# A nanobody against the UPF0102 protein BSR29_06145

The site on BSR29_06145, a UPF0102 protein from Boudabousia liubingyangii, posed a problem of mixed chemistry. Charged and polar side chains lay along a helical surface, close to nonpolar ones in the helix and nearby strands and loops. Covering nonpolar surface generally helps a binder, but any polar group that loses its water in the process needs a new partner.

Target sequence: MKNQRVPKHNQKVGALGEELAARVLTKSDWKVVDRNWNCKYGEIDLIAERSGALAFVEVKTRLSTGSGSGAGQVNARKIRNLKRAISTYLEQEKPNDFYRLQMLVCEVHFCRNNPIPQVSIYRIEGF

Starting nanobody: QVQLQESGGGLVQPGGSLRLSCAASGTIFSILLLGWYRQAPGKERELVASIFNSGTTRYAESVEGRFTISRDNVKNTLYLQMNSLKPEDTAMYYCRDLFTGSWGQGTQVTVSS

This is the structural model for those sequences.
């Protein structure tokens, strides 16, 4: 059971970011089927499906004092490990039929001068 | 970019066999999640078989027991051994890297008496 009354600041921001990401995905007709899935190669934050596609979502939460976007860099080693984690998920969880696979980054930006967080989703090119 | 090239297709009689090959370049082969798809005239492409880096394989029900997928990480090559071929196996066969969604050009398999 998740305790919302007394979370540490970092846990609260991260959990809120993941919940907002899940809501944005749901509004785009994605069904979130797994969260915080772990294996020896790392963690997958959100896993979602939509008509023939399976998306693996990295949620990045950013705090800043102004409006702006920071492009997160995903190096080649991280991509390689993420592919191995995705392959492990597919082998172990055995989702139905072979889906089109997508890697998504959901960036959640909490800005002190804007009470409404900005959420953007983009696909990792060259995945 | 992953670059994929299929070969090994041809004309064969029912009950015959063919072995398809797919050469992959442009990335580290051992991290690919690979599959064979086929497309019969007037139909959508369908997944035939897939193979994980671990060697675990999966097959469409229509080909299980007759087709065998394999990969050679040293030669950077994906294979599909097709035995006991039937006229309904007639299709253009494609290999695909499921991570990038890249397709090969395809190789035609025709099974006719």
């Amino acid at each position: 059971m998740k305790n919302q009354r007394v979370p540490k600041h970092n846990q609260k921001v991260g959990a809120l970011g993941e919940e907002l990401a899940a809501r944005v995905l749901t509004k785009s007709d994605w069904k979130v089927v797994d969260r915080n899935w772990n294996c020896k190669y790392g963690e997958i934050d959100l896993i979602a499906e939509r008509s023939g596609a399976l998306a693996f979502v990295e949620v990045k939460t950013r705090l800043s004092t102004g409006s702006g976007s920071g492009a997160g860099q995903v190096n080649a080693r991280k991509i390689r490990n993420l592919k191995r984690a995705i392959s492990t998920y597919l082998e172990q969880e055995k989702p139905n039929d072979f889906y089109r696979l997508q890697m998504l980054v959901c960036e959640v930006h909490f800005c002190r001068n804007n009470p409404i967080p900005q959420v953007s989703i983009y696909r990792i090119e060259g995945f | 970019q992953v670059q994929l090239q299929e070969s090994g297709g041809g004309l064969v009689q029912p009950g015959g066999s063919l072995r398809l090959s797919c050469a992959a370049s442009g990335t580290i082969f051992s991290i690919l999640l690979l599959g064979w798809y086929r497309q019969a005239p007037g139909k959508e492409r369908e997944l035939v078989a897939s193979i994980f880096n671990s060697g675990t394989t999966r097959y469409a029900e229509s080909v299980e027991g007759r087709f065998t997928i394999s990969r050679d990480n040293v030669k950077n090559t994906l294979y599909l051994q097709m035995n006991s071929l039937k006229p309904e196996d007639t299709a253009m066969y494609y290999c695909r890297d499921l991570f990038t969604g890249s397709w090969g050009q395809g190789t035609q398999v025709t099974v006719s008496s």

Every structure and binding effect described here was computed rather than measured. Residues are numbered sequentially along each chain, not by an antibody scheme, and CDR1, CDR2 and CDR3 are the nanobody's binding loops. All mutations were in the nanobody, and target residues are labeled as such. Each candidate was made from the best design so far, called the parent.

## The target helix and its neighbors

The first candidate combined S54I in CDR2 with R96Y and T100V in CDR3. S54 had hydrogen-bonded to target E91, T100 had rested against target F127, and R96 had no steady partner. In this variant, predicted binding was far weaker than in the parent. No reliable pose emerged. Isoleucine cannot replace serine's hydrogen bond, which may have mattered, but the mutations were not tested separately.

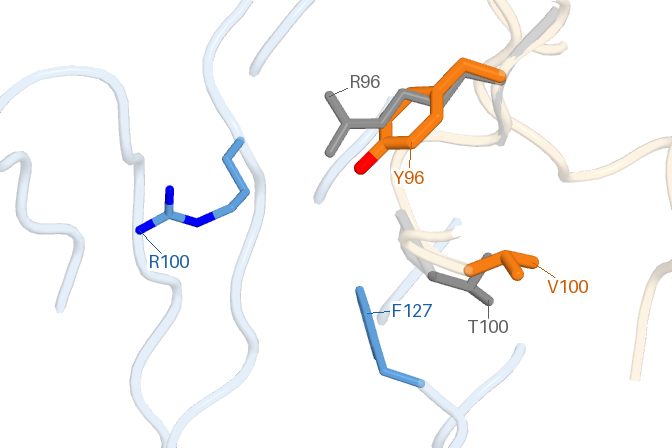
T100V and R96Y overlaid on the parent's pose near target R100 and F127, with old side chains gray, new ones orange and target residues blue. These views use one predicted model apiece and draw its polar contacts as dashes; the description keeps to bonds found in a majority of the models.

L33K changed a CDR1 leucine that had grazed target L90 and L101. Here the mutation sharply lowered predicted binding, and the nanobody could not be placed with confidence. A charge beside two leucines probably lost water without gaining a partner.

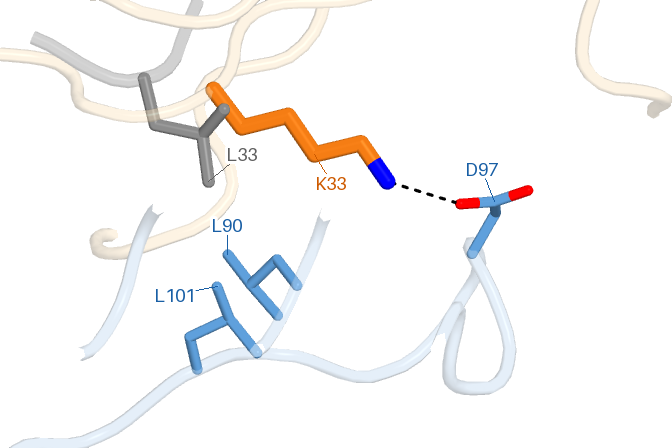
L33K beside target L90, D97 and L101.

T56K replaced a CDR2 threonine that lay against target E91 and hydrogen-bonded to it. Following this mutation, the target was expected to be bound about as well as by the parent. K56 kept the packing and formed a salt bridge with target E91, but nanobody R58 lost its hydrogen bond to that residue's backbone. Gain and loss may have canceled, and the parent was retained.

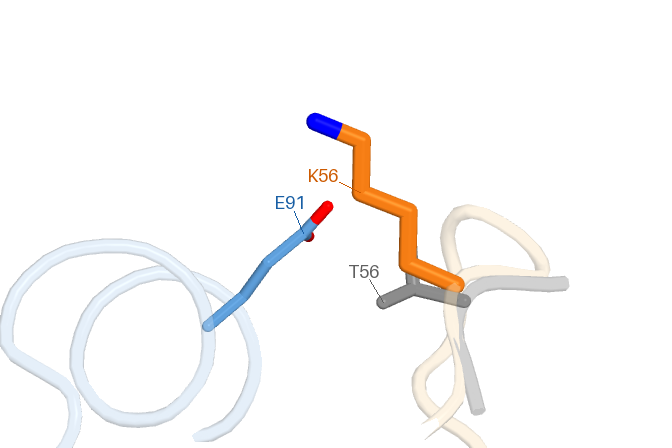
T56K beside target E91.

## CDR3 and the nonpolar patch

L98F enlarged a CDR3 leucine that had only brushed target L101. In this variant, the modeled association was stronger than in the parent. The new ring lay against target F98, which happened to share its number. The larger, flat side chain probably reached nonpolar surface that leucine could not. This candidate became the parent.

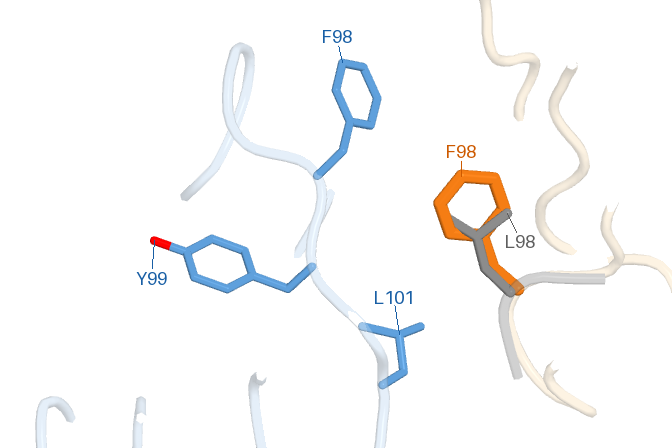
L98F among target F98, Y99 and L101.

The next candidate joined S30R and L32R in CDR1 to F99Y in CDR3. Neither CDR1 residue had a steady contact, whereas F99 had nestled among target K83, I86, L101 and F127. Here the mutations greatly reduced computed binding and left no dependable pose. The arginines may have been repelled by the helix's positive charges, or the tyrosine hydroxyl may have suited its largely nonpolar surroundings poorly.

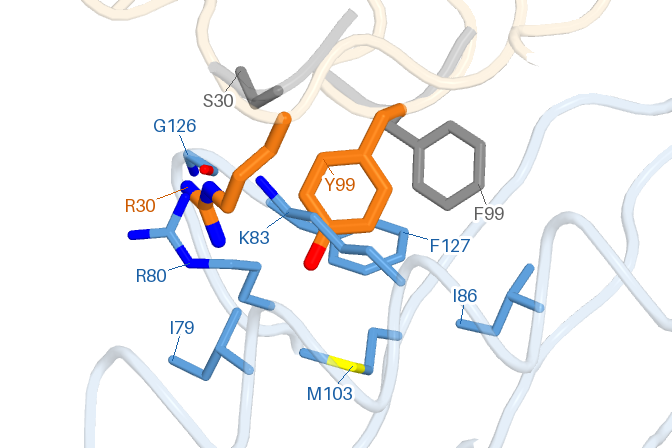
F99Y and S30R overlaid on the parent's pose near target R80, K83, I86, M103 and F127.

## CDR2 around target L90 and E91

F52L altered a CDR2 ring that had lain across target L90 and E91. Following this mutation, the target was predicted to be held far less well, and no convincing pose remained. Because leucine is also nonpolar, this single change suggested that the ring's size or flat shape mattered.

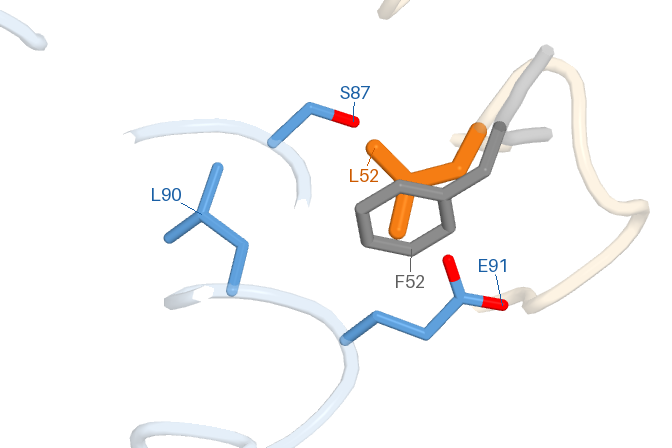
F52L facing target S87, L90 and E91.

N53S and T56A came together in CDR2. N53 had no regular partner, while T56 had touched and hydrogen-bonded to target E91. In this variant, computed binding was weaker than in the parent. S53 found no steady contact, and A56 still touched target E91 but could not hydrogen-bond to it. Losing a polar partner for the glutamate was the likelier cause, though it was not isolated.

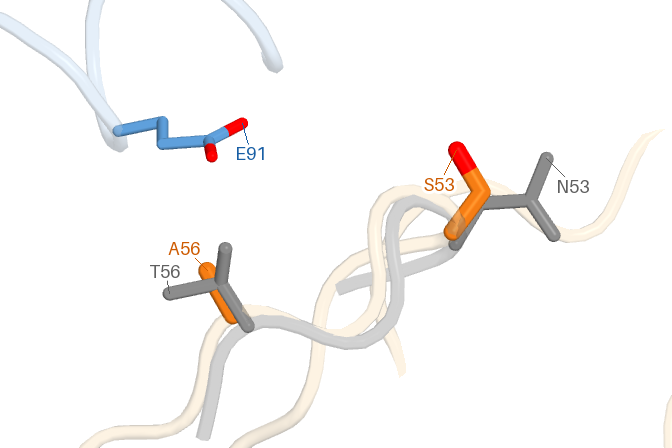
T56A and N53S near target E91.

F52K was paired with T100V. F52 had covered target L90 and E91, and T100 in this parent only skimmed target F127. Here the pair cut predicted binding severely, leaving the pose uncertain. As with F52L, removing the ring was a plausible cause, although valine may have contributed.

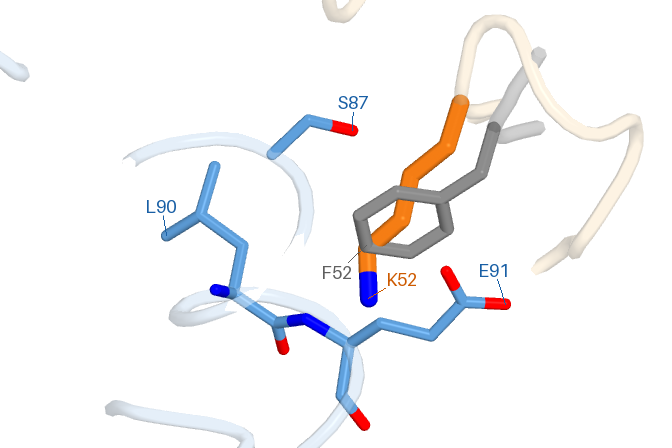
F52K beside target S87, L90 and E91.

Another candidate combined R58F with T100V. R58, in CDR2, had hydrogen-bonded to the backbone of target E91, and T100 had lightly touched target F127. Following these mutations, the target was expected to be bound less well than by the parent. The nanobody shifted, with F58 against target K94 and V100 just reaching target G126. The new packing may not have repaid the lost hydrogen bond.

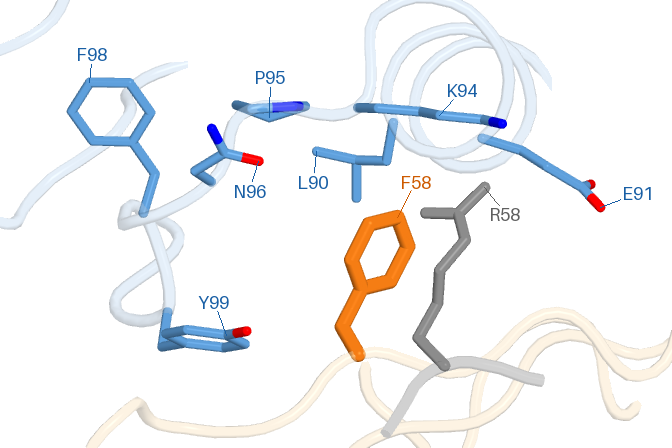
R58F near target E91, K94, P95 and F98.

## Where CDR2 and CDR3 share the surface

F52Y, F99L and T100S changed the ring over target L90 and E91, the ring among target K83, I86, L101 and F127, and the threonine at the edge of target F127. In this variant, predicted affinity was far below the parent's. With no trustworthy pose, an extra hydroxyl at 52 and poorer filling at 99 both remained possible explanations.

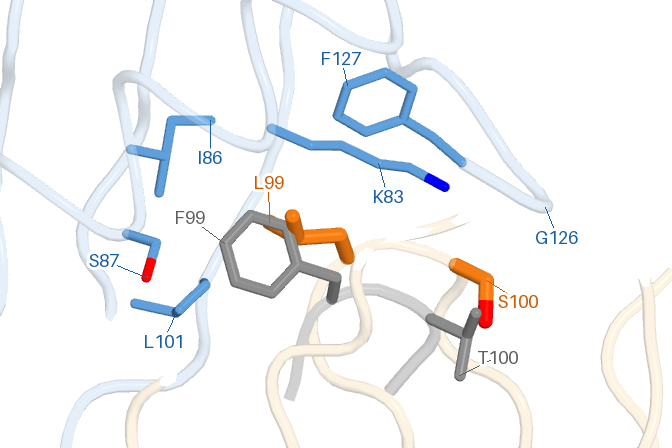
F99L and T100S near target K83, I86, L101 and F127.

R58L and F99I put branched nonpolar side chains in place of the arginine bonded to the backbone of target E91 and the ring beside target K83, I86, L101 and F127. Here the mutations lowered modeled binding steeply, and no clear pose was found. Leucine could not supply that hydrogen bond, and isoleucine probably covered less of the patch than phenylalanine.

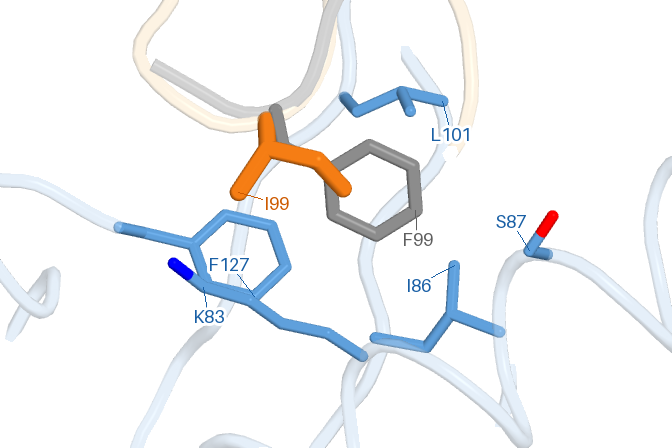
F99I overlaid on the parent's pose among target K83, I86, L101 and F127.

L33F and R96S changed two residues with only faint contacts, L33 to target L90 and R96 to target Y99. Following these mutations, the target was predicted to be bound much more weakly, with no settled pose. Such slight contacts did not explain so large a loss.

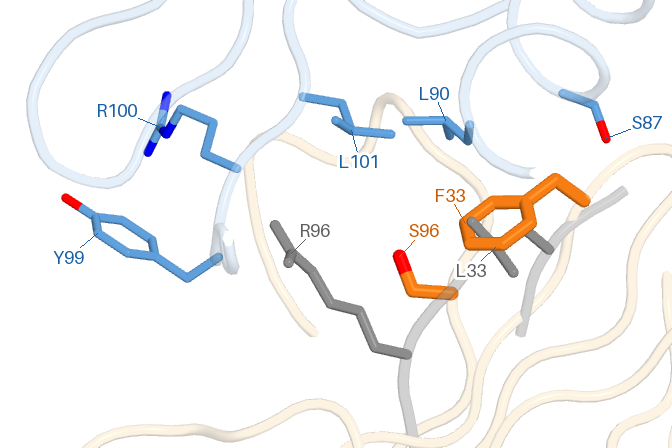
L33F and R96S near target S87, L90, Y99 and L101.

R58I and T100D replaced the arginine that reached the backbone of target E91 and the threonine that grazed target F127. In this variant, the computed interaction was far weaker than in the parent, and its geometry was unresolved. The missing hydrogen bond, a negative charge near nonpolar surface, or both could have been responsible.

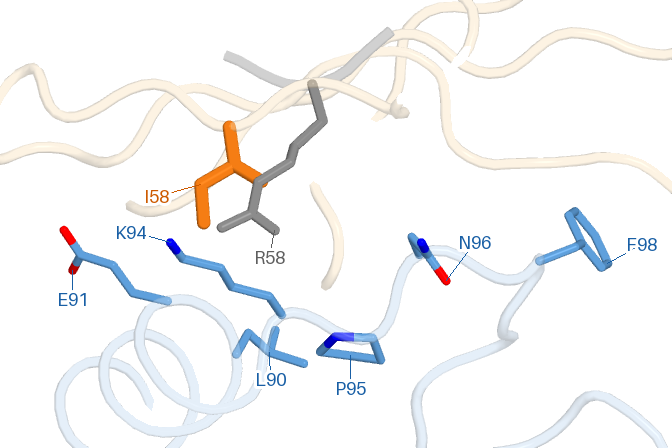
R58I near target E91, K94, P95 and N96.

F52M and R58Y altered both the packing over target L90 and E91 and the hydrogen bond to the latter's backbone. Here the pair greatly weakened predicted binding and gave no reliable pose. The result fitted earlier losses at both positions, suggesting that flexible methionine or polar tyrosine was an inadequate substitute.

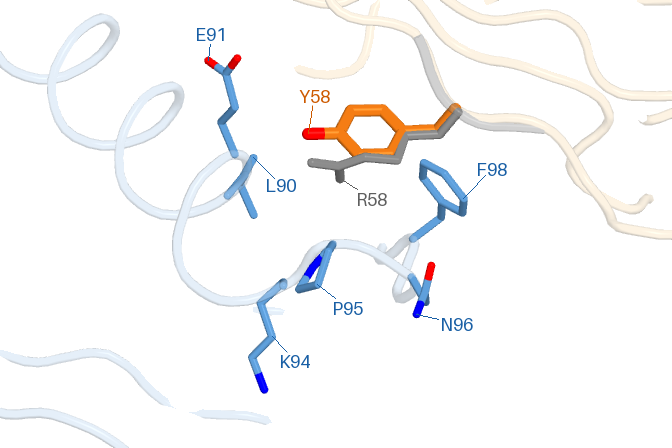
R58Y overlaid on the parent's pose near target E91, K94, P95 and F98.

S30L and S54L exchanged two serines for leucines. S30 had no steady contact, while S54 had hydrogen-bonded to target E91. Following these mutations, the target was expected to be held far less tightly, and the nanobody's placement was uncertain. Both candidates with a bulky nonpolar residue at 54 had now fared badly, hinting that the small hydroxyl mattered, though neither changed it alone.

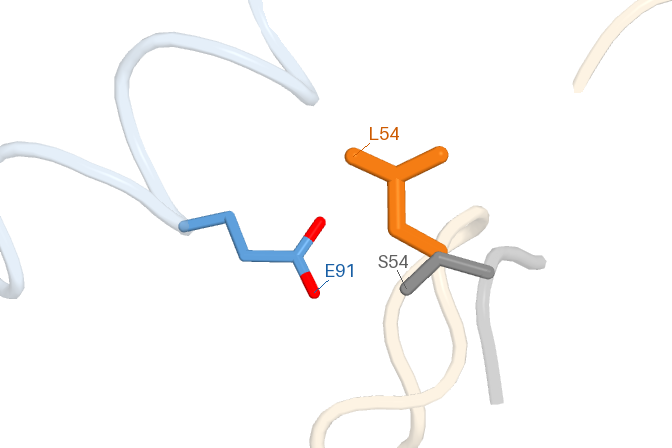
S54L beside target E91.

F52Y, T56I and T100K were tried together. F52 had lain on target L90 and E91, T56 had hydrogen-bonded to that glutamate, and T100 had brushed target F127. In this variant, modeled binding was much weaker than in the parent, with no credible pose. Disturbing two neighbors of target E91 offered one explanation, but the lysine could not be excluded.

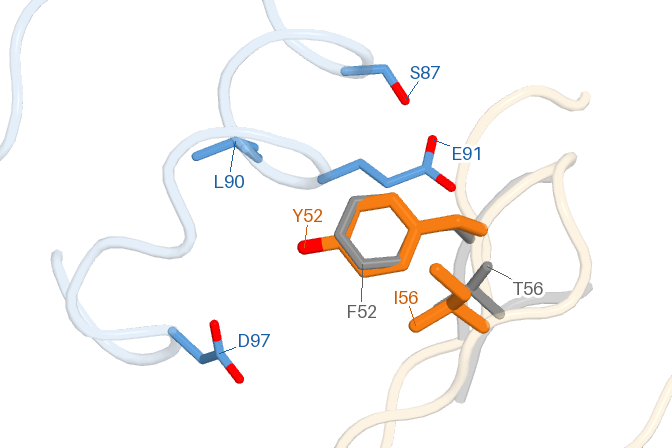
F52Y and T56I near target S87, L90, E91 and D97.

## CDR1 and the flanks of CDR3

I31V and L33I in CDR1 were combined with N53S in CDR2. In the parent, I31 and N53 had no steady contacts, and L33 only just reached target L90. Here the mutations raised predicted binding. V31 settled against target K83 and R84, I33 met target S87, and S53 made hydrogen bonds to that serine, one involving backbone. Smaller or reshaped side chains may have let the loops sit closer to the helix. S53 had made no such bonds alongside T56A, so its role seemed to depend on its neighbors. All three mutations were carried forward.

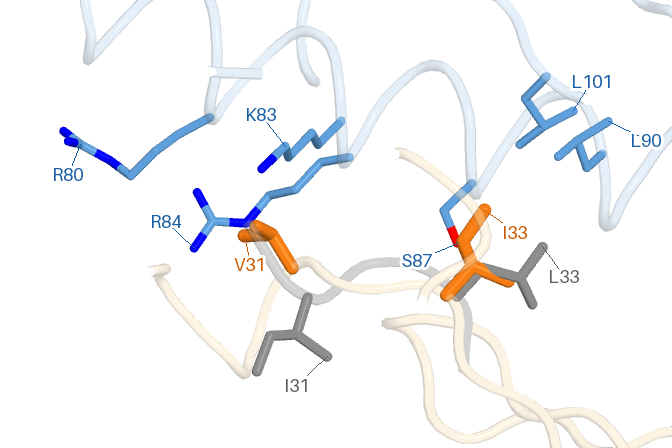
I31V and L33I near target K83, R84, S87 and L90, with the earlier nanobody overlaid on the new pose.

R96G removed a CDR3 side chain that, in the new parent, hydrogen-bonded to the backbone of target Y99. Following this mutation, the target was predicted to be bound far less well. G96 had no steady contact, and the pose moved. Nanobody L32 and F98 gained contacts with target K83 and L101, respectively, but I28 left target R80, and V31 left target K83 and R84. The arginine had probably helped orient the whole nanobody, and glycine may also have loosened the loop.

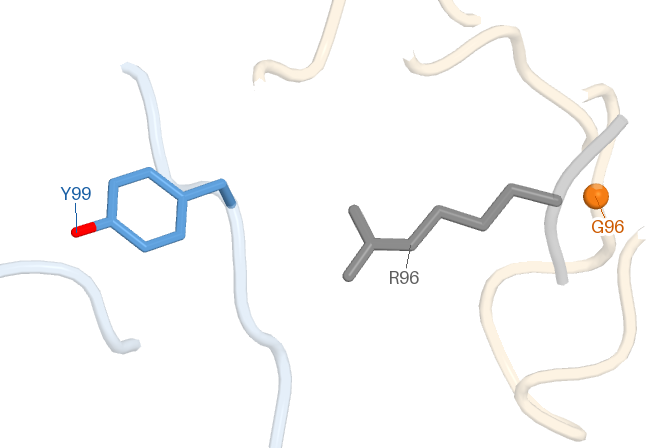
R96G beside target Y99.

I28E in CDR1 came with T100S in CDR3. I28 had rested on target R80, and T100 had grazed target F127. In this variant, computed binding was stronger than in the parent. E28 kept the packing on target R80 and added a salt bridge, S100 had no steady contact, and F52 extended its packing to target S87. The charge pairing was the likeliest benefit, although neither mutation was tested alone. Both were kept.

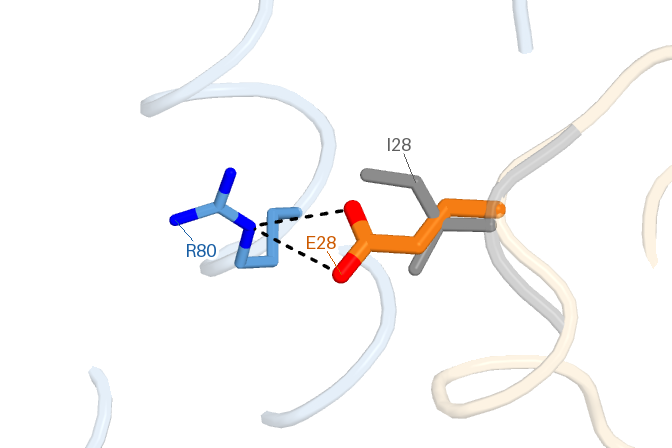
I28E beside target R80.

## The interface as a whole

The best design carried I28E, I31V, L33I, N53S, L98F and T100S. It had a confidently modeled interface and was predicted to bind far better than the starting nanobody.

Final sequence: QVQLQESGGGLVQPGGSLRLSCAASGTEFSVLILGWYRQAPGKERELVASIFSSGTTRYAESVEGRFTISRDNVKNTLYLQMNSLKPEDTAMYYCRDFFSGSWGQGTQVTVSS

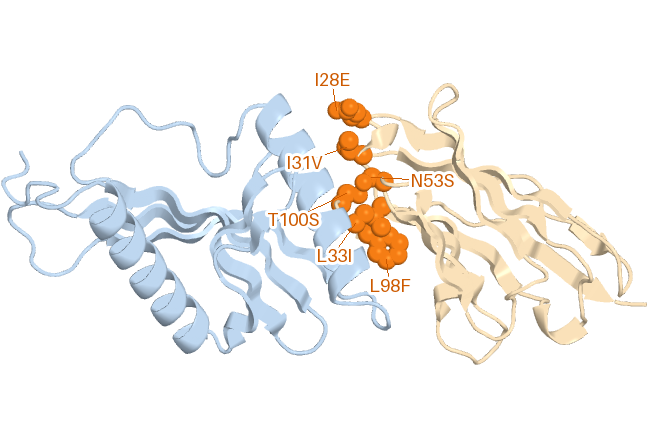
The final complex, with the target pale blue, the nanobody pale orange and side chains that differ from the start as orange spheres.

The predictions favored phenylalanine at three nanobody positions. F52 lay across target S87, L90 and E91, F98 met target F98, and F99 sat among target K83, I86, L101, M103 and F127. Single mutations supported the ring over leucine at 52 and 98, whereas the evidence at 99 came only from combinations.

Around those rings, the predictions favored matched polar groups: glutamate at 28 for target R80, serine at 53 for target S87, and hydrogen-bond donors at 54 and 56 for target E91, with lysine about as good as threonine at 56. Arginine was preferred at 96 and at 58, where it ultimately reached the backbone of target E91, K94 and P95. Compact branched side chains at 31 and 33 suited the helix. Many of these preferences were inferred from grouped mutations.

The predictions argued against lysine at 33, removing the ring at 52, stripping the arginine from 96, and trading the polar partners of target E91 for nonpolar side chains. They favored keeping the aromatic contacts and their polar surroundings intact while fitting the loops to the shape and charge of the helix.